# Designing a minibinder for a Pseudomonas DUF6911 family protein

The starting design is an 87-residue minibinder that lays a short strand against a strand of its target, a DUF6911 family protein from Pseudomonas. Nothing here is measured in a lab: every structure and effect is a computer prediction.

Target sequence: MTVRVCQKILLGAWRKICQGEKVMLIGGFILDPEQGRLQIPIVKSPTEEDVENTIRRYACYDGIIALSIVPEPDCGPRELKVHMDSQIFFLMLSHNLECGDIDVKTISNKCAGAEMVDILGDRYPARSMTKDLNFICSCFKEFLRDGNVSESSLIIS

Starting design: QDFRFRFSRGIFRRALRRFRRFARRFGLTPAFADEIIDHLAIKQFEYGRLTARSIRAYLRRHGFFDEDEAEDMEEVAEFLLRLFEEL

The two are predicted to dock like this:
Amino acid sequence: MTVRVCQKILLGAWRKICQGEKVMLIGGFILDPEQGRLQIPIVKSPTEEDVENTIRRYACYDGIIALSIVPEPDCGPRELKVHMDSQIFFLMLSHNLECGDIDVKTISNKCAGAEMVDILGDRYPARSMTKDLNFICSCFKEFLRDGNVSESSLIIS
Amino acid sequence: QDFRFRFSRGIFRRALRRFRRFARRFGLTPAFADEIIDHLAIKQFEYGRLTARSIRAYLRRHGFFDEDEAEDMEEVAEFLLRLFEEL
């Protein structure tokens, strides 16, 4: 009984501290031809300027930039990720569902063709891609501000 | 039609714990193990089937192993393939 009560109190206090403050992290990695996989420095609680600077500095490399909610929410949006390959951008918005599933939304680029494109070794529809870095920055700033990106914001006409 | 997908994360929870333990032998952190499992789960749902070749290509392309670590990469890829085949 005493041990059980102490464990409950410790777990409750730990969860209260973690659950009471959700923060965002921006980070990822780039792939350097000579040095291989390099970590993008993590920025905790980034500003819009931090997000923009990170994206613009590293978008010329192959790699991934992610803006994540920490601790991961039980339900709702959790992460906006951009895959970067030869200055082509593939965006994934990940959403935790109540059932335990993960729903992933991508860009809907009406201007692109129907072909498949290789991004970091995987094939995806060209309609999920953009070369517009300003569009990517806008999506990341919206996620930072709102904790989500609206479906209309993911459409390129 | 927008490109979007959905997958069950719960199915992979036990696989993740097994891979984390196995991966320590190869210097892969728990964070890298999580990243690898999440990526391959997406590939399996999108493409329906993983192969050892596709797993090795991913591991090399994303820089988890270099060229002089080919035997280690093959061992990790084979473990991952068997792990996903059990699901």

On the binder's strand, Phe5 and Phe7 make backbone hydrogen bonds with target Val104 and Ile102, while Phe3 rests on target Tyr124 and Pro125. The binder's helices add salt bridges, including Glu35 to target Arg37 and Lys43 to target Asp122. Each mutant is made from the running best, initially this design, and compared with it. Residues belong to the binder unless marked as the target's.

1. Q: What does E74R do in helix 4? A: Predicted binding is about the same, and the change is dropped. Neither glutamate nor arginine keeps contact with the target here, which probably explains why reversing the charge matters so little.

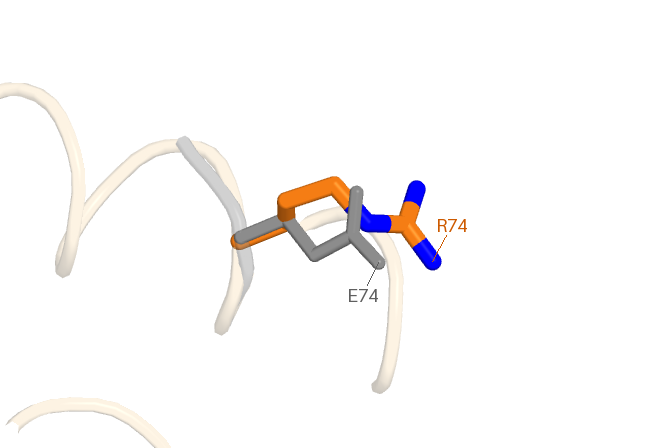
E74R, with the old side chain gray and the new one orange; target residues, blue in other close-ups, are too distant to draw. Only one of the repeated predictions is pictured each time, with dashes for its possible hydrogen bonds; the text follows the consensus of the predictions, so the two can differ.

2. Q: How does R9H in helix 1 fare? A: Predicted binding is weaker, so Arg9 stays. Histidine still touches target Ile102 but loses the salt bridge to target Glu72, plausibly because it is shorter and mostly uncharged. Asp2 also loses its hydrogen bond to target Ser108.

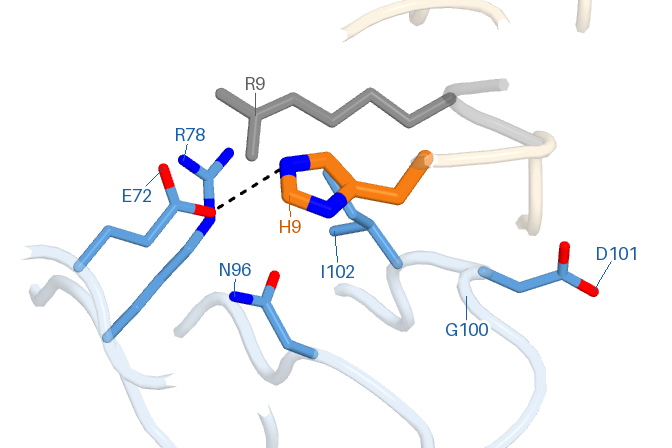
R9H beside target Glu72, Arg78 and Ile102.

3. Q: What follows from combining R6L, K43R and F64Y? A: The predicted effect is strongly negative, and the mutant is discarded. Originally, Arg6 on the strand pairs with target Asp103, Lys43 in helix 2 pairs with target Asp122, and loop residue Phe64 leans on target Arg37. The mutant cannot be placed reliably, and no single change can be blamed.

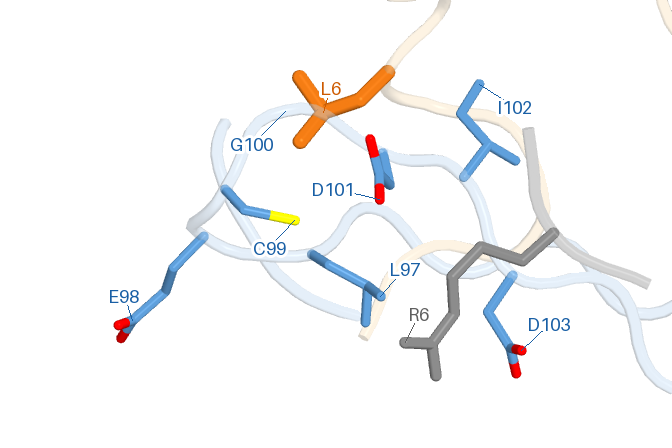
R6L overlaid on the earlier pose, near target Leu97, Asp101 and Asp103.

4. Q: What about R6W alone? A: It is predicted to diminish binding greatly and is not kept. Arg6 lies against target Leu97 and Asp101 while pairing with target Asp103; with tryptophan, no dependable binding arrangement emerges. A bulky, neutral ring seems a poor match for this acidic patch.

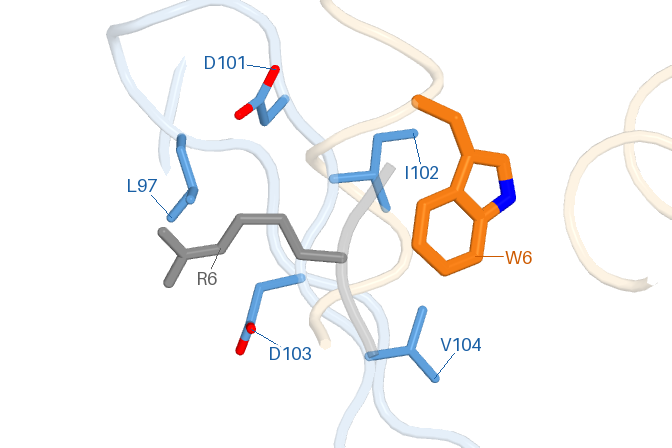
R6W overlaid on the earlier pose, near target Leu97, Asp101 and Asp103.

5. Q: And R6G, which removes that side chain? A: The modelled interaction gets far weaker, so Arg6 remains. The binder's placement is again uncertain, suggesting that bulk is not the only issue. Glycine offers the target's aspartates no charge and may also loosen the strand.

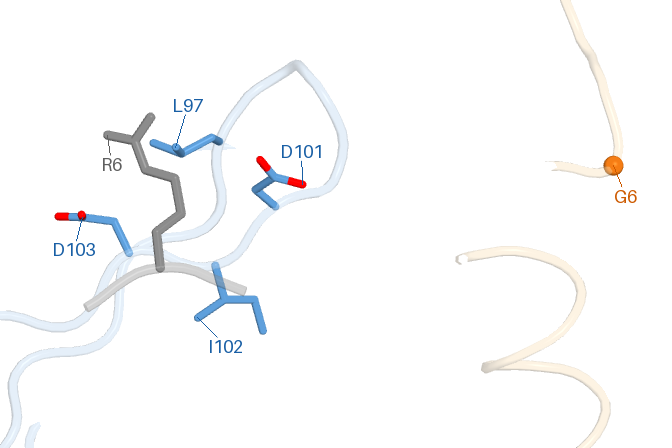
R6G overlaid on the earlier pose, near target Asp101 and Asp103.

6. Q: What do F3L, A31G and I42V do together? A: Predicted binding is much weaker, and all are dropped. Loop residue Phe3 touches target Tyr124 and Pro125 beforehand, whereas Ala31 and Ile42 in helix 2 have no lasting target contact. Glycine and valine could destabilize that helix, but without a trustworthy model of the complex the cause stays open.

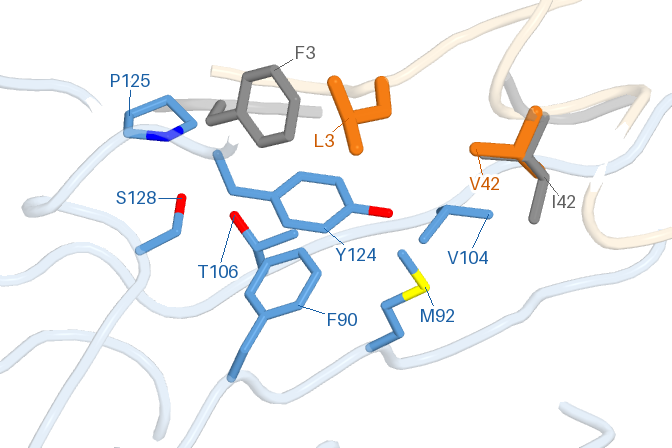
F3L and I42V overlaid on the earlier pose, near target Met92, Tyr124 and Pro125.

7. Q: What happens with D34K in helix 2? A: It is predicted to boost binding and joins the running best. Asp34 has no regular partner on the target, but lysine forms a salt bridge with target Glu72, apparently outweighing its closeness to the target's positive Arg78. Arg9 also gains hydrogen bonds to target Asn96 and the backbone of target Asp74.

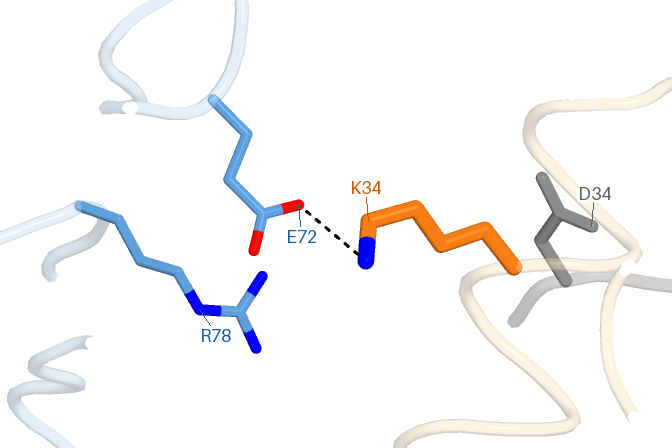
D34K beside target Glu72 and Arg78.

8. Q: How does the strand respond to R6N with S8K? A: Predicted binding is essentially unchanged, and neither change is kept. Asn6 touches target Asp101 but lacks the salt bridge to target Asp103. Lys8 forms one with target Asp101, which Ser8 only grazes. The new positive charge may compensate for the lost one.

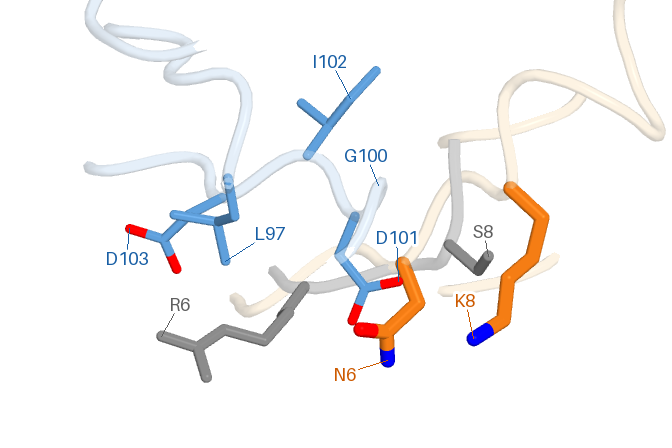
R6N and S8K beside target Asp101 and Asp103.

9. Q: What is the effect of F12Y with K43H? A: The modelled interaction gets stronger, and both are carried forward. In helix 1, Tyr12 hydrogen-bonds to target Arg78 and touches target Ile102, contacts that Phe12 lacks. His43 gives up lysine's salt bridge to target Asp122 but stays against it, adding packing and a hydrogen bond with target Tyr124. Either polar ring, or both, could account for the gain.

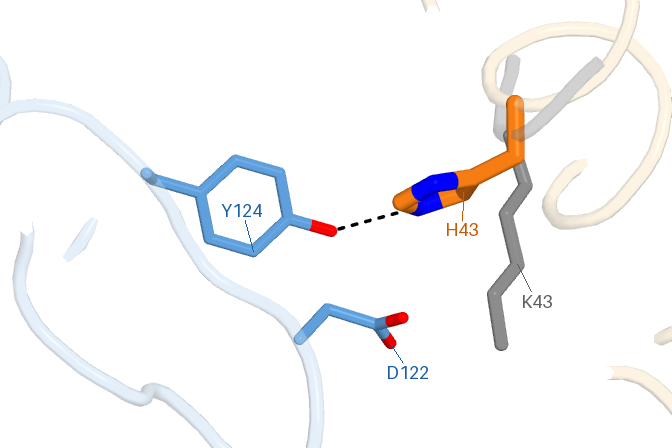
K43H beside target Asp122 and Tyr124.

10. Q: What does Y47I do in helix 2? A: Predicted binding is far weaker, so Tyr47 stays. Its ring rests on target Tyr124, while isoleucine holds no target contact. The binder shifts, separating Phe7's side chain from target Ile102 and Glu35 from target Arg37. The ring may help set the binder's orientation.

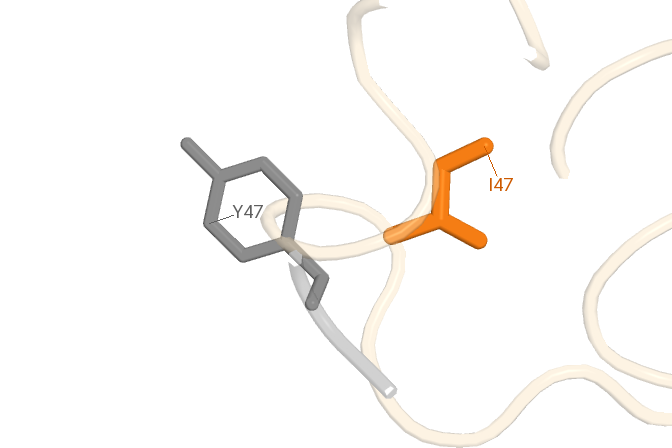
Y47I with the old binder overlaid on the new pose and no target residue near enough to draw.

11. Q: How do F3M and Y47L fare together? A: Their predicted effect is sharply negative, and both are dropped. Met3 gains contact with target Thr106 but loses the packing against target Tyr124, which Leu47 only brushes. Reduced aromatic contact with that tyrosine is a plausible cause, consistent with Y47I, though the changes are not separated.

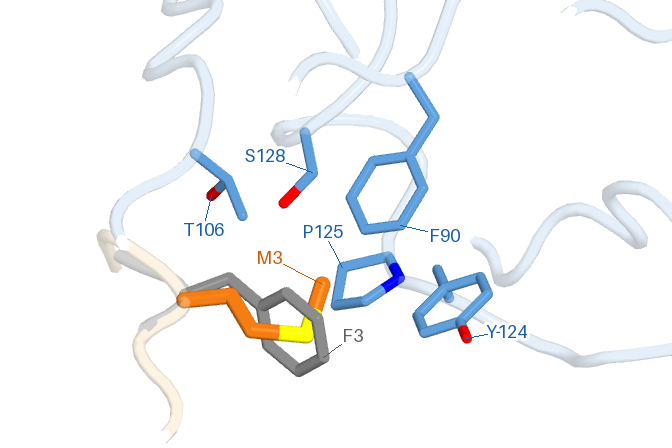
F3M beside target Thr106, Tyr124 and Pro125.

12. Q: What if R4E reverses a charge on the strand? A: The modelled interaction gets much weaker, so Arg4 remains. Arginine pairs with target Asp103 while sitting near target Lys105; glutamate pairs with that lysine and sits near the aspartate. This exchange alone does not explain so large a loss, although the acidic target strand may prefer a positive partner.

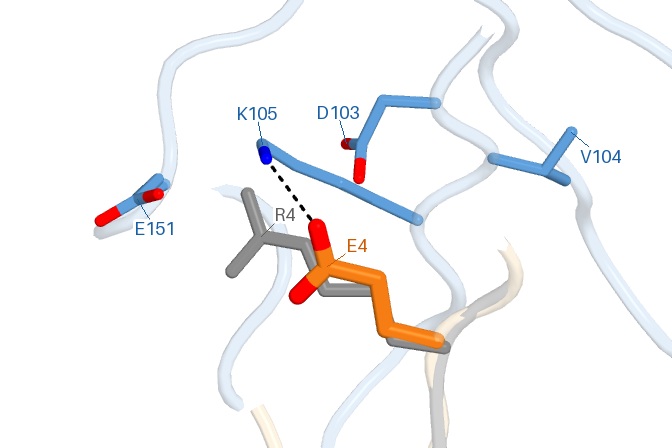
R4E beside target Asp103, Lys105 and Glu151.

13. Q: What comes of H43I in helix 2? A: It is predicted to diminish binding severely and is discarded. Isoleucine still touches target Asp122, but the packing and hydrogen bond with target Tyr124 vanish, and the binder moves. Since lysine and histidine both make polar contacts here, the site appears to need more than a hydrophobic surface.

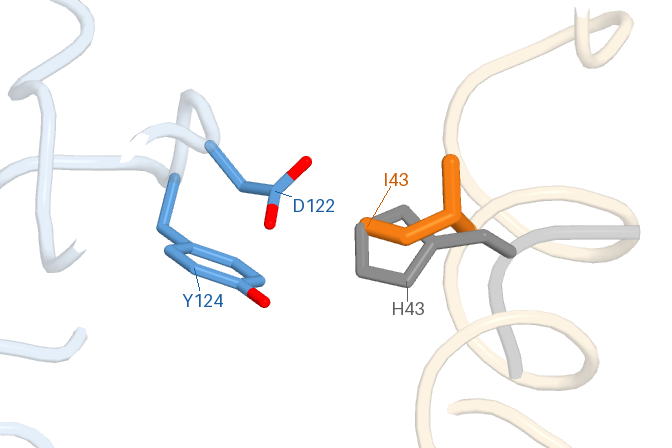
H43I beside target Asp122 and Tyr124.

14. Q: What about F5I with E35V? A: Predicted binding is far weaker, and neither is kept. In the running best, Phe5 nestles against target Met92, Val104 and Tyr124, while Glu35 in helix 2 touches target Phe29 and pairs with target Arg37. The mutant has no reliable placement; losing the ring, the charge or both may be responsible.

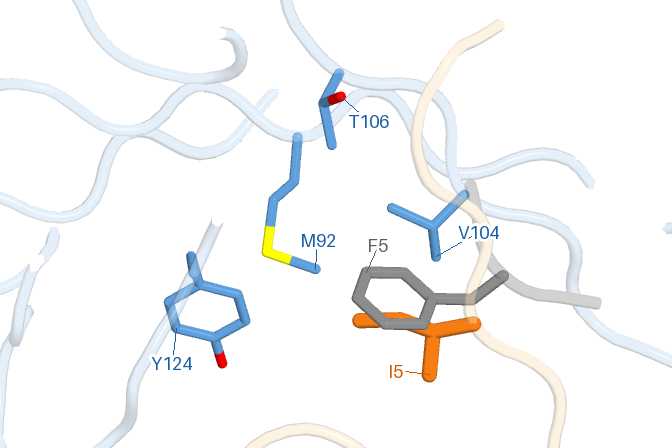
F5I beside target Met92, Val104 and Tyr124.

15. Q: How do the strand changes F5L and F7V turn out? A: The predicted effect is heavily negative, so both phenylalanines stay. Leu5 makes its backbone hydrogen bond with target Ile102, formerly Phe7's partner, instead of target Val104. Val7 scarcely reaches target Gly100 and Asp101. The strand seems to slip, suggesting that the larger rings help hold its alignment.

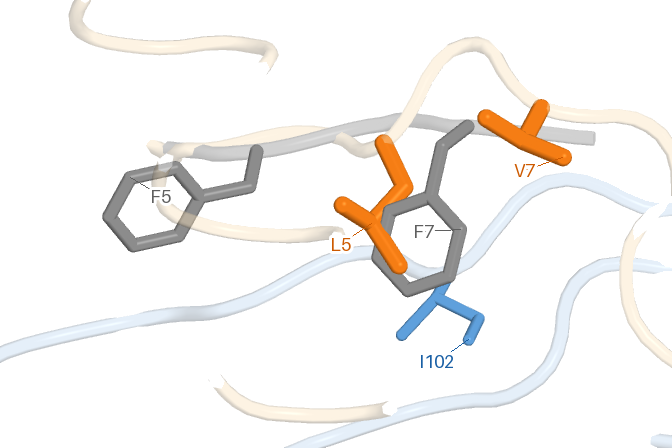
F5L and F7V near target Ile102, with the old binder overlaid on the new pose.

16. Q: What does D38F do in helix 2? A: Predicted binding is stronger, and Phe38 enters the running best. Asp38 forms a salt bridge with target Arg78 but lies near the target's negative Glu79. Phenylalanine instead lies against target Arg78, Ile102 and Val104. Covering hydrophobic surface and removing repulsion probably outweigh the lost bridge.

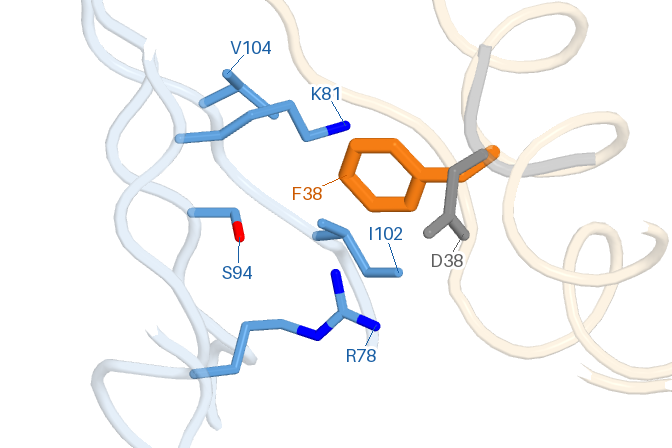
D38F beside target Arg78, Ile102 and Val104.

17. Q: What results from F3Y, F5Y and F64D? A: The modelled interaction gets far weaker, and all are dropped. Position 3 loses its packing with target Tyr124, position 5 loses target Met92, and Asp64 hardly meets target Arg37. The salt bridges from Lys34 to target Glu72 and Glu35 to target Arg37 also break. Added polarity may suit these packing sites poorly, but no change is isolated.

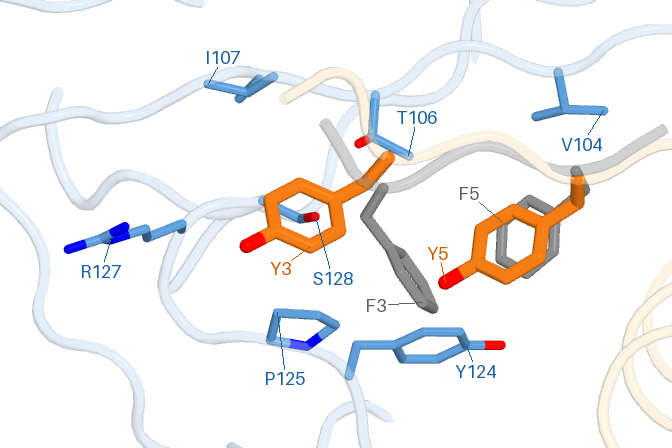
F3Y and F5Y beside target Val104, Thr106, Tyr124 and Pro125.

18. Q: What do F3L, A41F and E46K do together? A: The predicted effect is positive, and all are carried forward. Leu3 fits against target Phe90, Thr106 and Tyr124, giving up target Pro125. In helix 2, Lys46 touches target Tyr124 and hydrogen-bonds to the backbone of target Arg123, contacts that Glu46 lacks. Position 41 has no persistent target contact before or after. Credit cannot be divided, but leucine at position 3 is tolerated here, despite mutant 6.

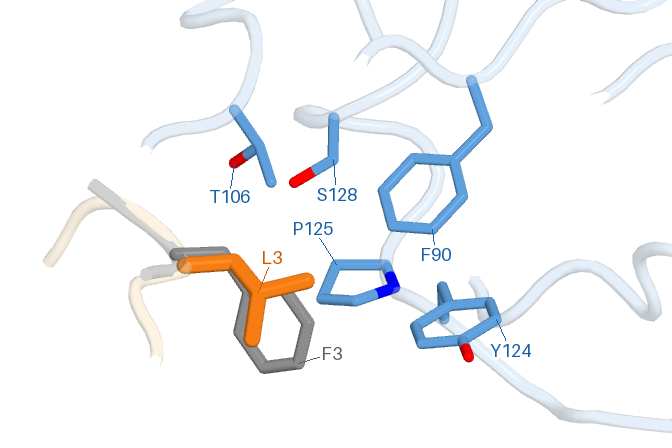
F3L beside target Phe90, Thr106 and Tyr124.

The overall best is mutant 18, carrying F3L, F12Y, D34K, D38F, A41F, K43H and E46K. Its interface is confidently modelled, and its predicted binding is far stronger than the starting design's.

Final design: QDLRFRFSRGIYRRALRRFRRFARRFGLTPAFAKEIIFHLFIHQFKYGRLTARSIRAYLRRHGFFDEDEAEDMEEVAEFLLRLFEEL

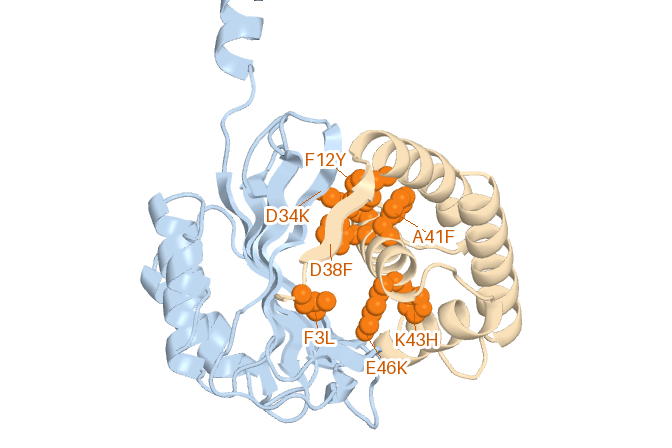
The final complex, with the target pale blue, the binder pale orange and side chains that differ from the start as orange spheres.

For this target, the predictions favor a binder strand paired with target Ile102 and Val104, with phenylalanines at 5 and 7 and a hydrophobic leucine or phenylalanine just before it at 3. They also favor positive charge facing target Asp101 and Asp103, supplied by Arg4 and Arg6.

On the helices, they favor Arg9 and Lys34 near target Glu72, aromatic rings at 12 and 38, and side chains able to hydrogen-bond at 43 and 46, beside target Asp122 to Tyr124. Glu35 and Phe64 hold target Arg37, though neither is changed alone. Arg61 pairs with target Asp62 and Asp85, and His62 lies against target Phe29 and Leu120, but both are untested.

The predictions argue against an acidic residue at 4, removing the charge at 6 without a nearby replacement, shrinking the strand's rings, histidine at 9 or a purely hydrophobic residue at 43. They also disfavor an aliphatic replacement for Tyr47, even though it is not among the final design's steady contacts.